Side-chain changes in a minibinder against a Polyporales malate dehydrogenase

The target is a protein listed as a malate dehydrogenase from the Polyporales fungi, and its sequence may represent a single domain. The binding site is mainly helical, with adjoining loops and a small contribution from strands.

Target sequence: MVAIRGLVAAATASYLALGNNCPITDYVPSFPAGQTTLVAPSENPKFLGLAFGVQNYTCSSANTFTSTGAVAELIDASCLASTSEYSTIQNDLYNVWTQLVPQSIQTAIDFLHKVNPPVILGQHFFKPNPVTGKGLSPVWDFRSNSRFAGNGDAFVLGAVNGSVPSPTDSTKDVAWLHVLNVQGKLADQIYRYDTVGGQPPTSCNFGKDADISVKYVAKYAFYGGSVN

Starting minibinder, 88 residues: MPGLTPEQSEAFTEIFQRIEDALNEEELNLDVVLAAIFFFKILVILARRMGASLESIMANPKARKLKELMKEKLEQARKDEEEERRRR

Modelled complex:
């Protein structure tokens, strides 16, 4: 009896050895002290994402930028969570991400999808709120990842349930968030944390200043749901 | 790579090569180079956690080649943008 071990074993080892889909039992973000908005979830952690992307803004009539959503790519961070580098990796990657003249995030996403490394977890973006028909809802979508191919429920469309200022520098780093599921089965709750960058300039000239995209890095922790 | 199993070393080497191939196929773009650098940093962190030293990772021929290519592409992309601004 001859097993076809070489071809299958090599592909399997390569996929698993690249550090995706590691156990994250009992993982909880280090939430800021002195607040009760972001608290340890009661559900089990399912996914951890390390994201890079942009926060989008439009100048309002109050001469301040208002958010029009985000676009980001998520790397599977489950195998990073136990490393000493995990606590600070967001800063190093943000520095690399921001050293260049701002460019389209979609170009970077398209490149990463062309490489198609097994560590790409999914995408984050916004779409019209399907319940109210007004405003935008955040989406985390893992359906294009081959790991979840054929699972039409491998996404979350959510609603922000809580927000706290970044404990590092709230004038530069976007808020930490708690998000609850509205549609999809990828997770019941999502936390944005360890944010770096993404805050807009403090003011703008309404009618004169164009829409902007501000680079950011963040971590996302996904809890509950029925996707594996 | 010393500190890793042969299978782990081959897995990292394969992905370094896939990033290089994609980077060479793409038209020069700063965000593409940044994405490659980001993934390279992630791969280095993973290899270190599995037992490789930074020195042994940088001794890997594909990691070295990819790092040099990303540096070259980054410098050229910056140069091209400066030339474009100068023509305005």
């Amino acid at each position: 009896m001859v097993a076809i071990r070489g071809l299958v074993a090599a592909a399997t080892a390569s996929y698993l050895a690249l550090g995706n889909n590691c156990p994250i039992t009992d993982y909880v973000p280090s939430f800021p002290a002195g607040q009760t908005t972001l608290v340890a979830p009661s559900e089990n952690p399912k996914f951890l994402g390390l994201a890079f992307g942009v926060q989008n803004y439009t100048c309002s009539s109050a001469n301040t930028f208002t958010s029009t959503g985000a676009v980001a790519e998520l790397i599977d961070a489950s195998c990073l969570a136990s490393t000493s580098e995990y606590s600070t990796i967001q800063n190093d990657l943000y520095n690399v991400w921001t050293q260049l003249v701002p460019q389209s995030i979609q170009t970077a996403i398209d490149f990463l999808h062309k490489v198609n490394p097994p560590v790409i977890l999914g995408q984050h973006f916004f779409k019209p709120n399907p319940v109210t028909g007004k405003g935008l809802s955040p989406v985390w979508d893992f359906r294009s990842n081959s790991r979840f191919a054929g699972n039409g429920d491998a996404f979350v469309l959510g609603a922000v349930n809580g927000s706290v200022p970044s404990p590092t520098d709230s004038t530069k780093d976007v808020a930490w968030l708690h998000v609850l599921n509205v549609q999809g089965k990828l997770a019941d709750q999502i936390y944005r944390y360890d944010t770096v960058g993404g805050q807009p300039p403090t003011s703008c000239n309404f009618g004169k200043d164009a829409d902007i995209s501000v680079k950011y890095v963040a971590k996302y922790a996904f809890y509950g749901g029925s996707v594996n | 790579m010393p500190g890793l199993t042969p299978e782990q070393s081959e897995a990292f080497t394969e992905i370094f090569q896939r990033i290089e191939d994609a980077l060479n196929e793409e038209e020069l773009n700063l965000d593409v180079v940044l994405a490659a650098i980001f993934f390279f940093k992630i791969l280095v962190i993973l290899a270190r956690r599995m037992g490789a030293s930074l020195e042994s990772i940088m001794a890997n021929p594909k990691a070295r080649k990819l790092k040099e290519l990303m540096k070259e592409k980054l410098e050229q992309a910056r140069k091209d943008e400066e030339e474009e601004r100068r023509r305005r």

All structures and binding changes described here are computed, not measured. Each variant is built on and compared with the baseline, the best design up to that point. Residues belong to the binder unless identified as the target's.

1. In the Glu26→Lys variant, the predicted interaction with the target is preserved. Glu26, in a loop, lies against target Lys114 and forms a salt bridge with it, whereas lysine brings two positive charges together. Tolerance of this reversal suggests that the salt bridge contributes little, although contacts also rearrange elsewhere. The mutation is not kept.

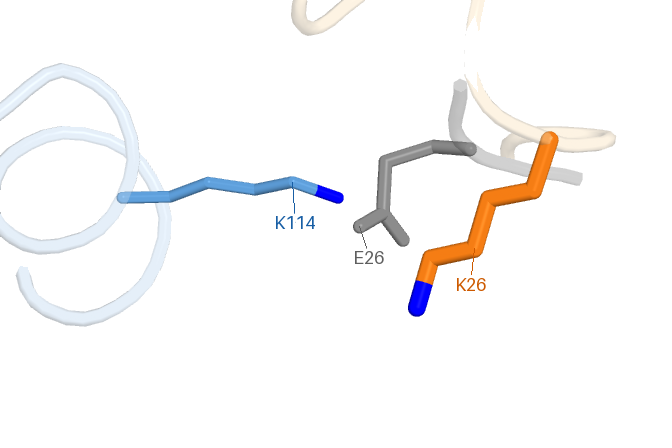
Glu26→Lys beside target Lys114, with the old binder laid onto the new pose, the old side chain gray, the new one orange and the target blue. The close-ups each come from a single predicted structure, whose polar contacts are dashed; the text follows the consensus of the predictions, so the two can differ.

2. Asp31→Met is predicted to leave the binder holding the target far less tightly. Asp31, in helix 2, touches target Gln103 and hydrogen bonds to the backbone of target Ser104. The variant cannot be placed reliably, but methionine lacks the carboxylate that presumably anchors this end of the helix. Asp31 stays.

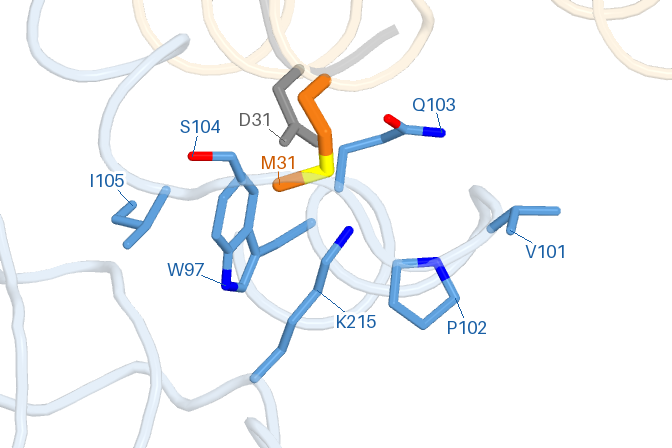
Asp31→Met laid onto the earlier pose, near target Pro102, Gln103 and Ser104.

3. With Arg18→Val/Leu23→Phe in place, the binder is expected to bind worse. In helix 1, Arg18 hydrogen bonds to the backbone of target Val115 and Asn116, while valine offers only nonpolar contact with target Val115. Phe23 meets target Phe111, as leucine does. Either the lost bonds or the bulkier ring could be responsible, and both mutations are dropped.

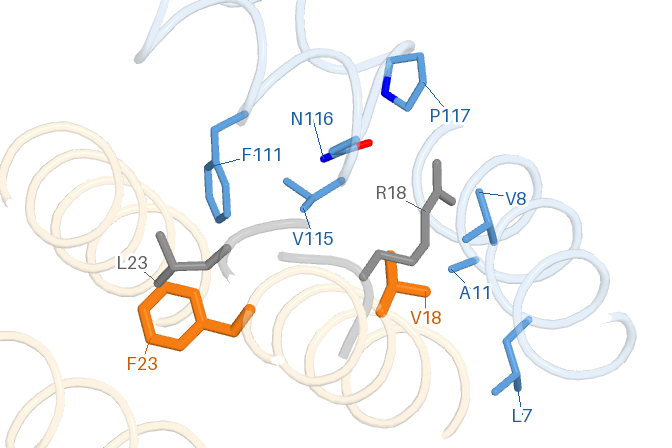
Arg18→Val/Leu23→Phe with target Phe111, Val115 and Asn116.

4. The Leu34→Val/Ala35→Arg variant shows greatly reduced predicted binding. In the baseline, helix 2 rests Leu34 on target Leu100 and Ala35 on target Ala108 and Phe111. A long, charged arginine plausibly fits this nonpolar patch poorly, but the new arrangement is uncertain and the shorter Val34 may also matter. Neither is kept.

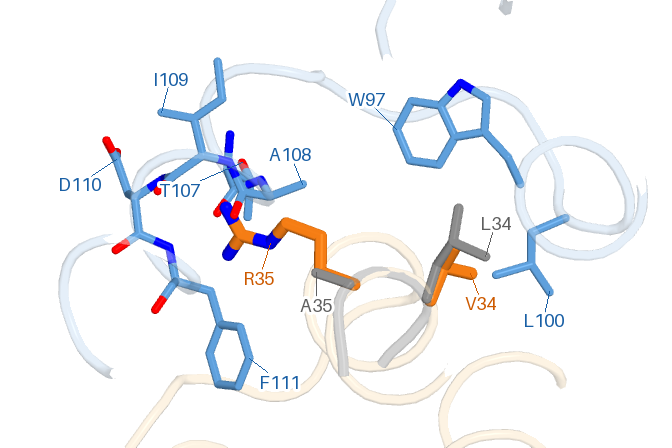
Leu34→Val/Ala35→Arg laid onto the earlier pose, near target Leu100, Ala108 and Phe111.

5. The Asp31→Tyr variant is expected to bind less avidly than the baseline and is set aside. Its modelled position is too uncertain to assign contacts. A large ring may be unable to reproduce the hydrogen bond that the short aspartate makes to the backbone of target Ser104.

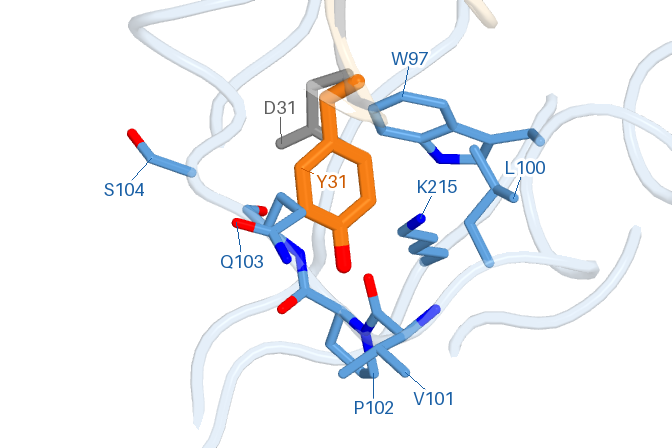
Asp31→Tyr laid onto the earlier pose, near target Pro102, Gln103 and Ser104.

6. In the Asp31→Phe/Leu74→Met variant, the computed interaction is greatly weakened, and no dependable binding geometry emerges. Phenylalanine removes the hydrogen-bonding group at position 31, while Leu74, in helix 4, has no consistent target contact to lose. The methionine and tyrosine results make position 31 the likelier cause. The baseline stands.

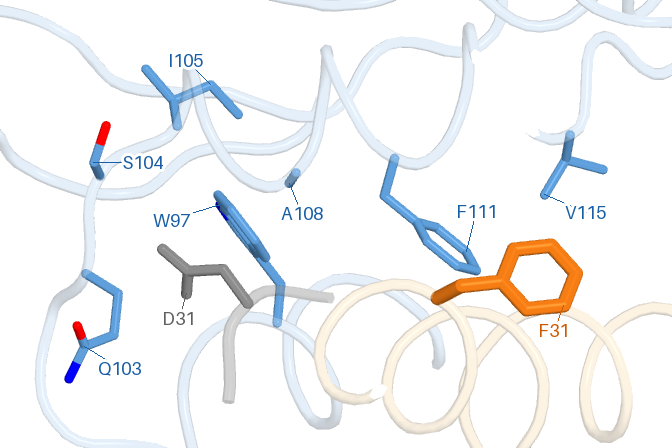
Asp31→Phe laid onto the earlier pose, near target Gln103, Ser104 and Ile105.

7. Glu25→Trp/Arg78→Tyr leaves predicted binding about as tight as before. Trp25, in helix 1, gives up a salt bridge to target Lys114 without finding a lasting replacement, and position 78 in helix 4 has no regular partner in either form. Charge pairing with this lysine again appears dispensable. The pair is not carried forward.

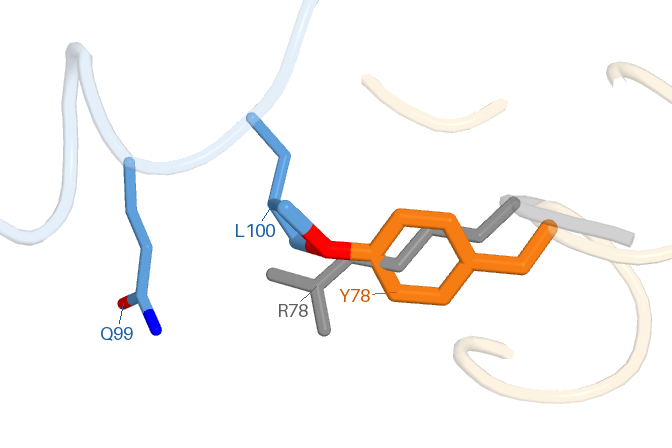
Arg78→Tyr with target Gln99 and Leu100.

8. With Arg18→Ala/Leu46→Asn, the binder is predicted to bind worse. Alanine loses the backbone hydrogen bonds to target Val115 and Asn116. In helix 2, Leu46 sits against target Leu80, which the polar asparagine only grazes. The binder also shifts, separating Leu23 from target Phe111 and Phe39 from target Pro117. Either mutation could contribute, and neither is retained.

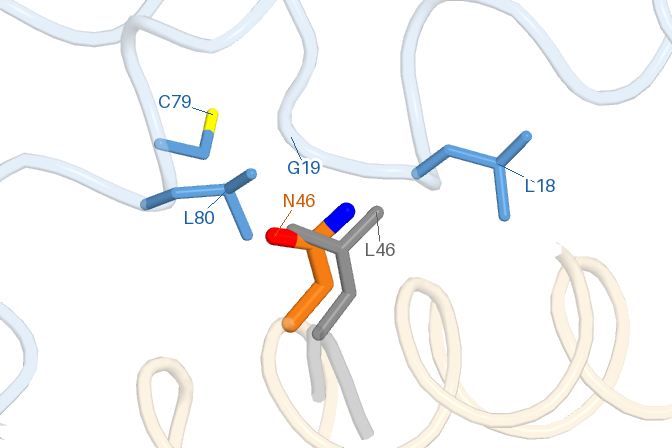
Leu46→Asn with target Leu18, Cys79 and Leu80.

9. The Ile15→Phe/Leu46→Thr variant shows reduced binding in the model. Ile15, in helix 1, contacts target Leu18 and Pro118, and phenylalanine spreads across target Tyr15, Leu18, Val115 and Pro117. Thr46 loses target Leu80 and merely brushes target Leu18. Lost nonpolar packing at position 46 may outweigh the ring's wider reach, or the ring itself may fit poorly. Both are discarded.

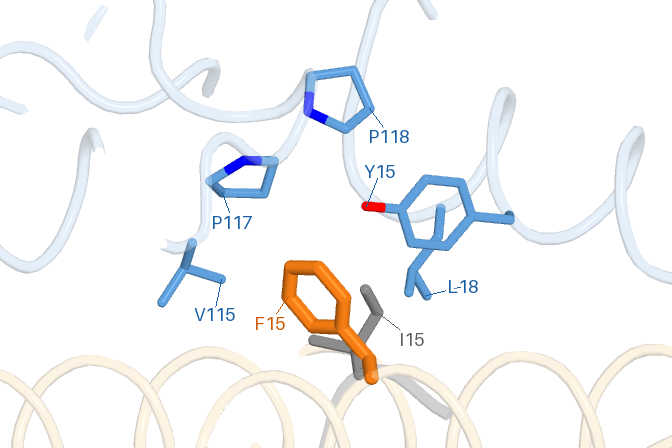
Ile15→Phe among target Tyr15, Leu18, Val115 and Pro117.

10. The Glu25→Arg/Ala36→Leu variant is expected to bind far less avidly than the baseline. Arginine reverses the charge that pairs with target Lys114, and leucine adds bulk where Ala36 of helix 2 meets target Phe111. Because variant 7 tolerates losing the salt bridge, crowding is a reasonable suspect, but without a trustworthy structure repulsion cannot be excluded. The baseline is unchanged.

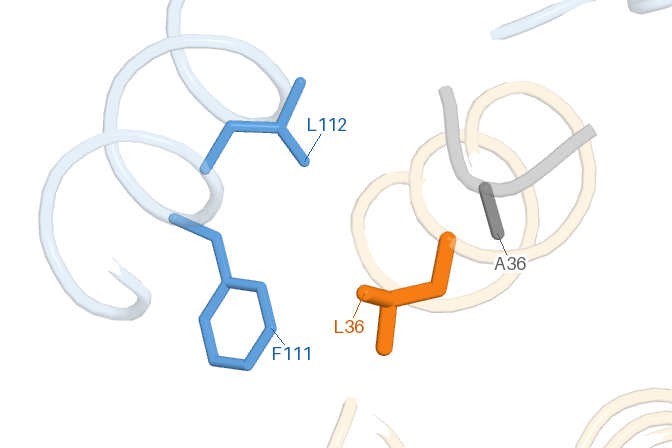
Ala36→Leu beside target Phe111 and Leu112.

11. In the Ala22→Val/Arg49→Tyr variant, the predicted interaction is greatly strengthened. Ala22, in helix 1, reaches only target Phe111, whereas valine also reaches target Lys114 and Val115. In helix 2, Arg49 skims target Glu85, while tyrosine lies against target Glu85 and Ile89 and hydrogen bonds to target Asp92. Both plausibly bury more surface, and their effects cannot be separated here. This variant becomes the baseline.

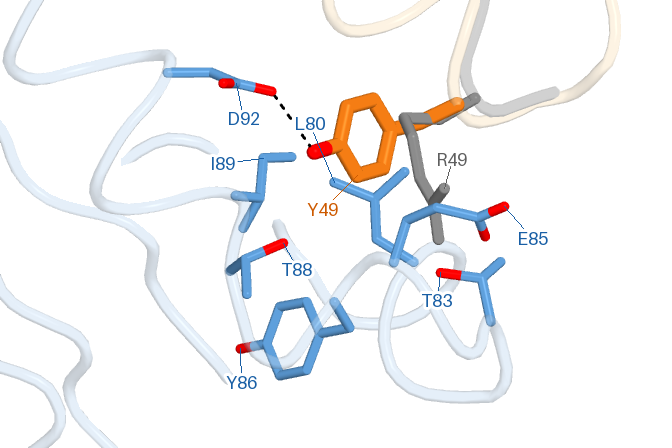
Arg49→Tyr near target Glu85, Ile89 and Asp92, with the old binder laid onto the new pose.

12. Asp31→Glu/Lys41→Glu is expected to leave the binder holding the target about as tightly. Glu31 keeps the aspartate's current contacts with target Pro102, Gln103 and Thr107, and bonds to the backbone of target Ser104 as well as Gln103. In helix 2, Glu41 keeps lysine's contact with target Val96 but loses target Leu100. The mutations may be neutral or may cancel, and the pair is not adopted.

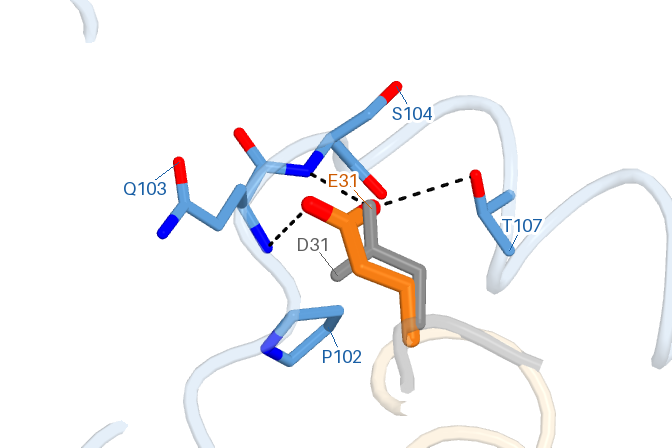
Asp31→Glu with target Pro102, Gln103, Ser104 and Thr107.

13. With Leu23→Ile in place, the binder is expected to bind worse. Leu23 makes only glancing contact with target Phe111 in this baseline, and isoleucine packs against it more fully, so the contacts do not explain the loss. Isoleucine's branching near the backbone may suit this helical position less well. Leu23 stays.

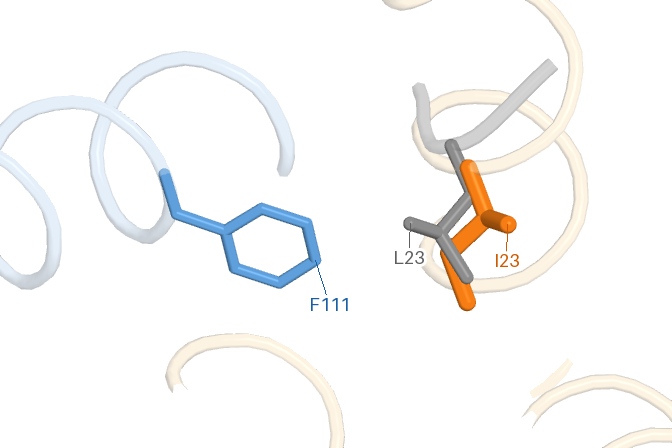
Leu23→Ile beside target Phe111.

14. The Asp31→Glu/Ala35→Val variant shows improved predicted binding. Glu31 trades a backbone hydrogen bond with target Gln103 for bonds to target Ser104 and Thr107. Val35 keeps target Ala108 and Phe111 and adds target Leu100 and Thr107, suggesting room for modest nonpolar growth. Variant 12 hints that Glu31 alone is insufficient, but neither mutation is tested singly. Both join the baseline.

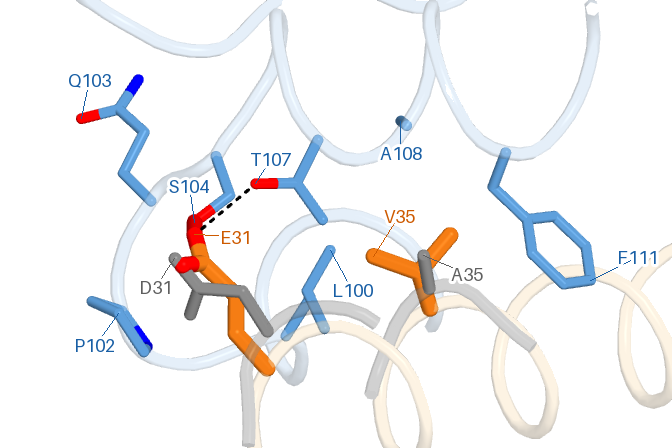
Asp31→Glu/Ala35→Val with target Leu100, Ser104, Thr107, Ala108 and Phe111.

15. The Glu14→Asp/Tyr49→Arg variant is predicted to bind about as well as the baseline. In helix 1, Glu14 has no stable partner, and aspartate scarcely reaches target Ser14. Arg49 keeps tyrosine's packing against target Glu85 and Ile89, bonds to the former's backbone and forms a salt bridge with target Asp92. This apparent equivalence points indirectly to Val22 as the larger contributor in variant 11. Glu14 and Tyr49 remain.

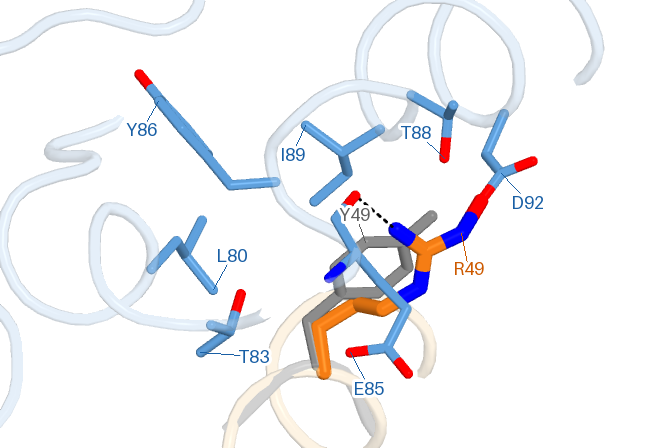
Tyr49→Arg with target Glu85, Ile89 and Asp92.

16. In the Leu34→Tyr/Tyr49→Met variant, the modelled interaction is preserved. Position 34 only brushes target Leu100 with either side chain. Met49 loses the hydrogen bond to target Asp92 but lies against target Leu80, Glu85, Tyr86 and Ile89, so broader packing may substitute for the polar contact. The baseline is retained.

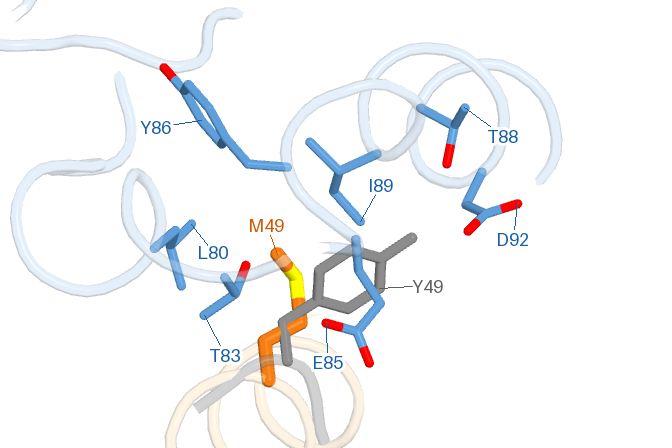
Tyr49→Met with target Leu80, Glu85, Tyr86 and Ile89.

17. Glu26→Ile is predicted to leave the binder holding the target more tightly. Isoleucine gives up the salt bridge with target Lys114 but still rests against that residue, perhaps making a better partner for its hydrocarbon stem. Elsewhere, Leu23 gains contact with target Phe111 as Ile19 and Phe39 lose it, and Ile42 meets target Ile75. The mutation is kept.

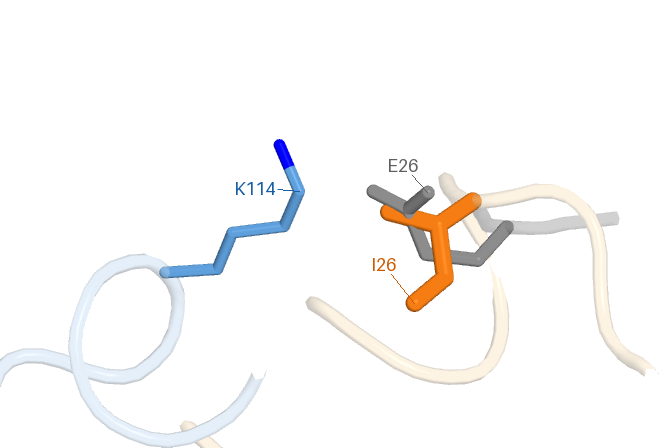
Glu26→Ile beside target Lys114.

The best design overall is variant 17, which carries Ala22→Val/Glu26→Ile/Asp31→Glu/Ala35→Val/Arg49→Tyr. Its interface is modelled with confidence, and it is predicted to bind far better than the starting design.

Final sequence: MPGLTPEQSEAFTEIFQRIEDVLNEIELNLEVVLVAIFFFKILVILARYMGASLESIMANPKARKLKELMKEKLEQARKDEEEERRRR

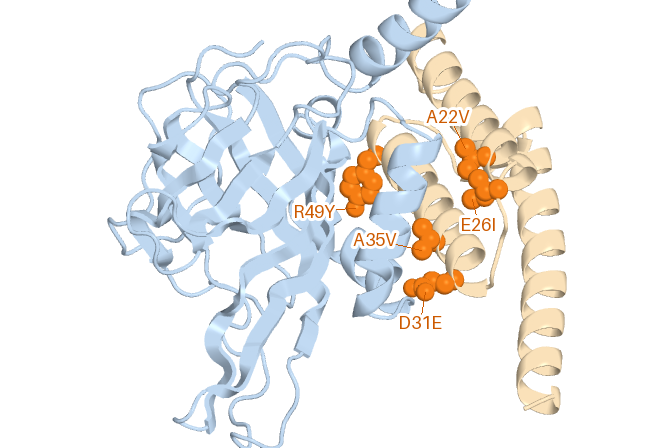
The whole final complex, with the target pale blue, the binder pale orange and side chains that differ from the start as orange spheres.

The predictions favor a largely nonpolar face built from two binder helices. Val22, Leu23, Val35 and Ala36 gather around target Phe111, while Phe38, Phe39 and Ile42 together cover target Phe52, Ile75, Leu93 and Leu112. Valine is favored at positions 22 and 35, although each arrives with a second mutation. Isoleucine at position 26 suits target Lys114 better than either charge tried.

Among polar contacts, the predictions favor a carboxylate at position 31, beside target Ser104 and Thr107, and appear to favor Arg18 reaching the target backbone at Asn116. Position 49 is more permissive, accepting tyrosine, arginine or methionine, each long enough to lie along target Glu85 and Ile89.

The clearest changes to avoid are methionine or an aromatic ring at position 31 and isoleucine at position 23. Paired mutations also caution against arginine at position 35, added bulk at position 36, a short side chain at position 18 and a small polar replacement for Leu46.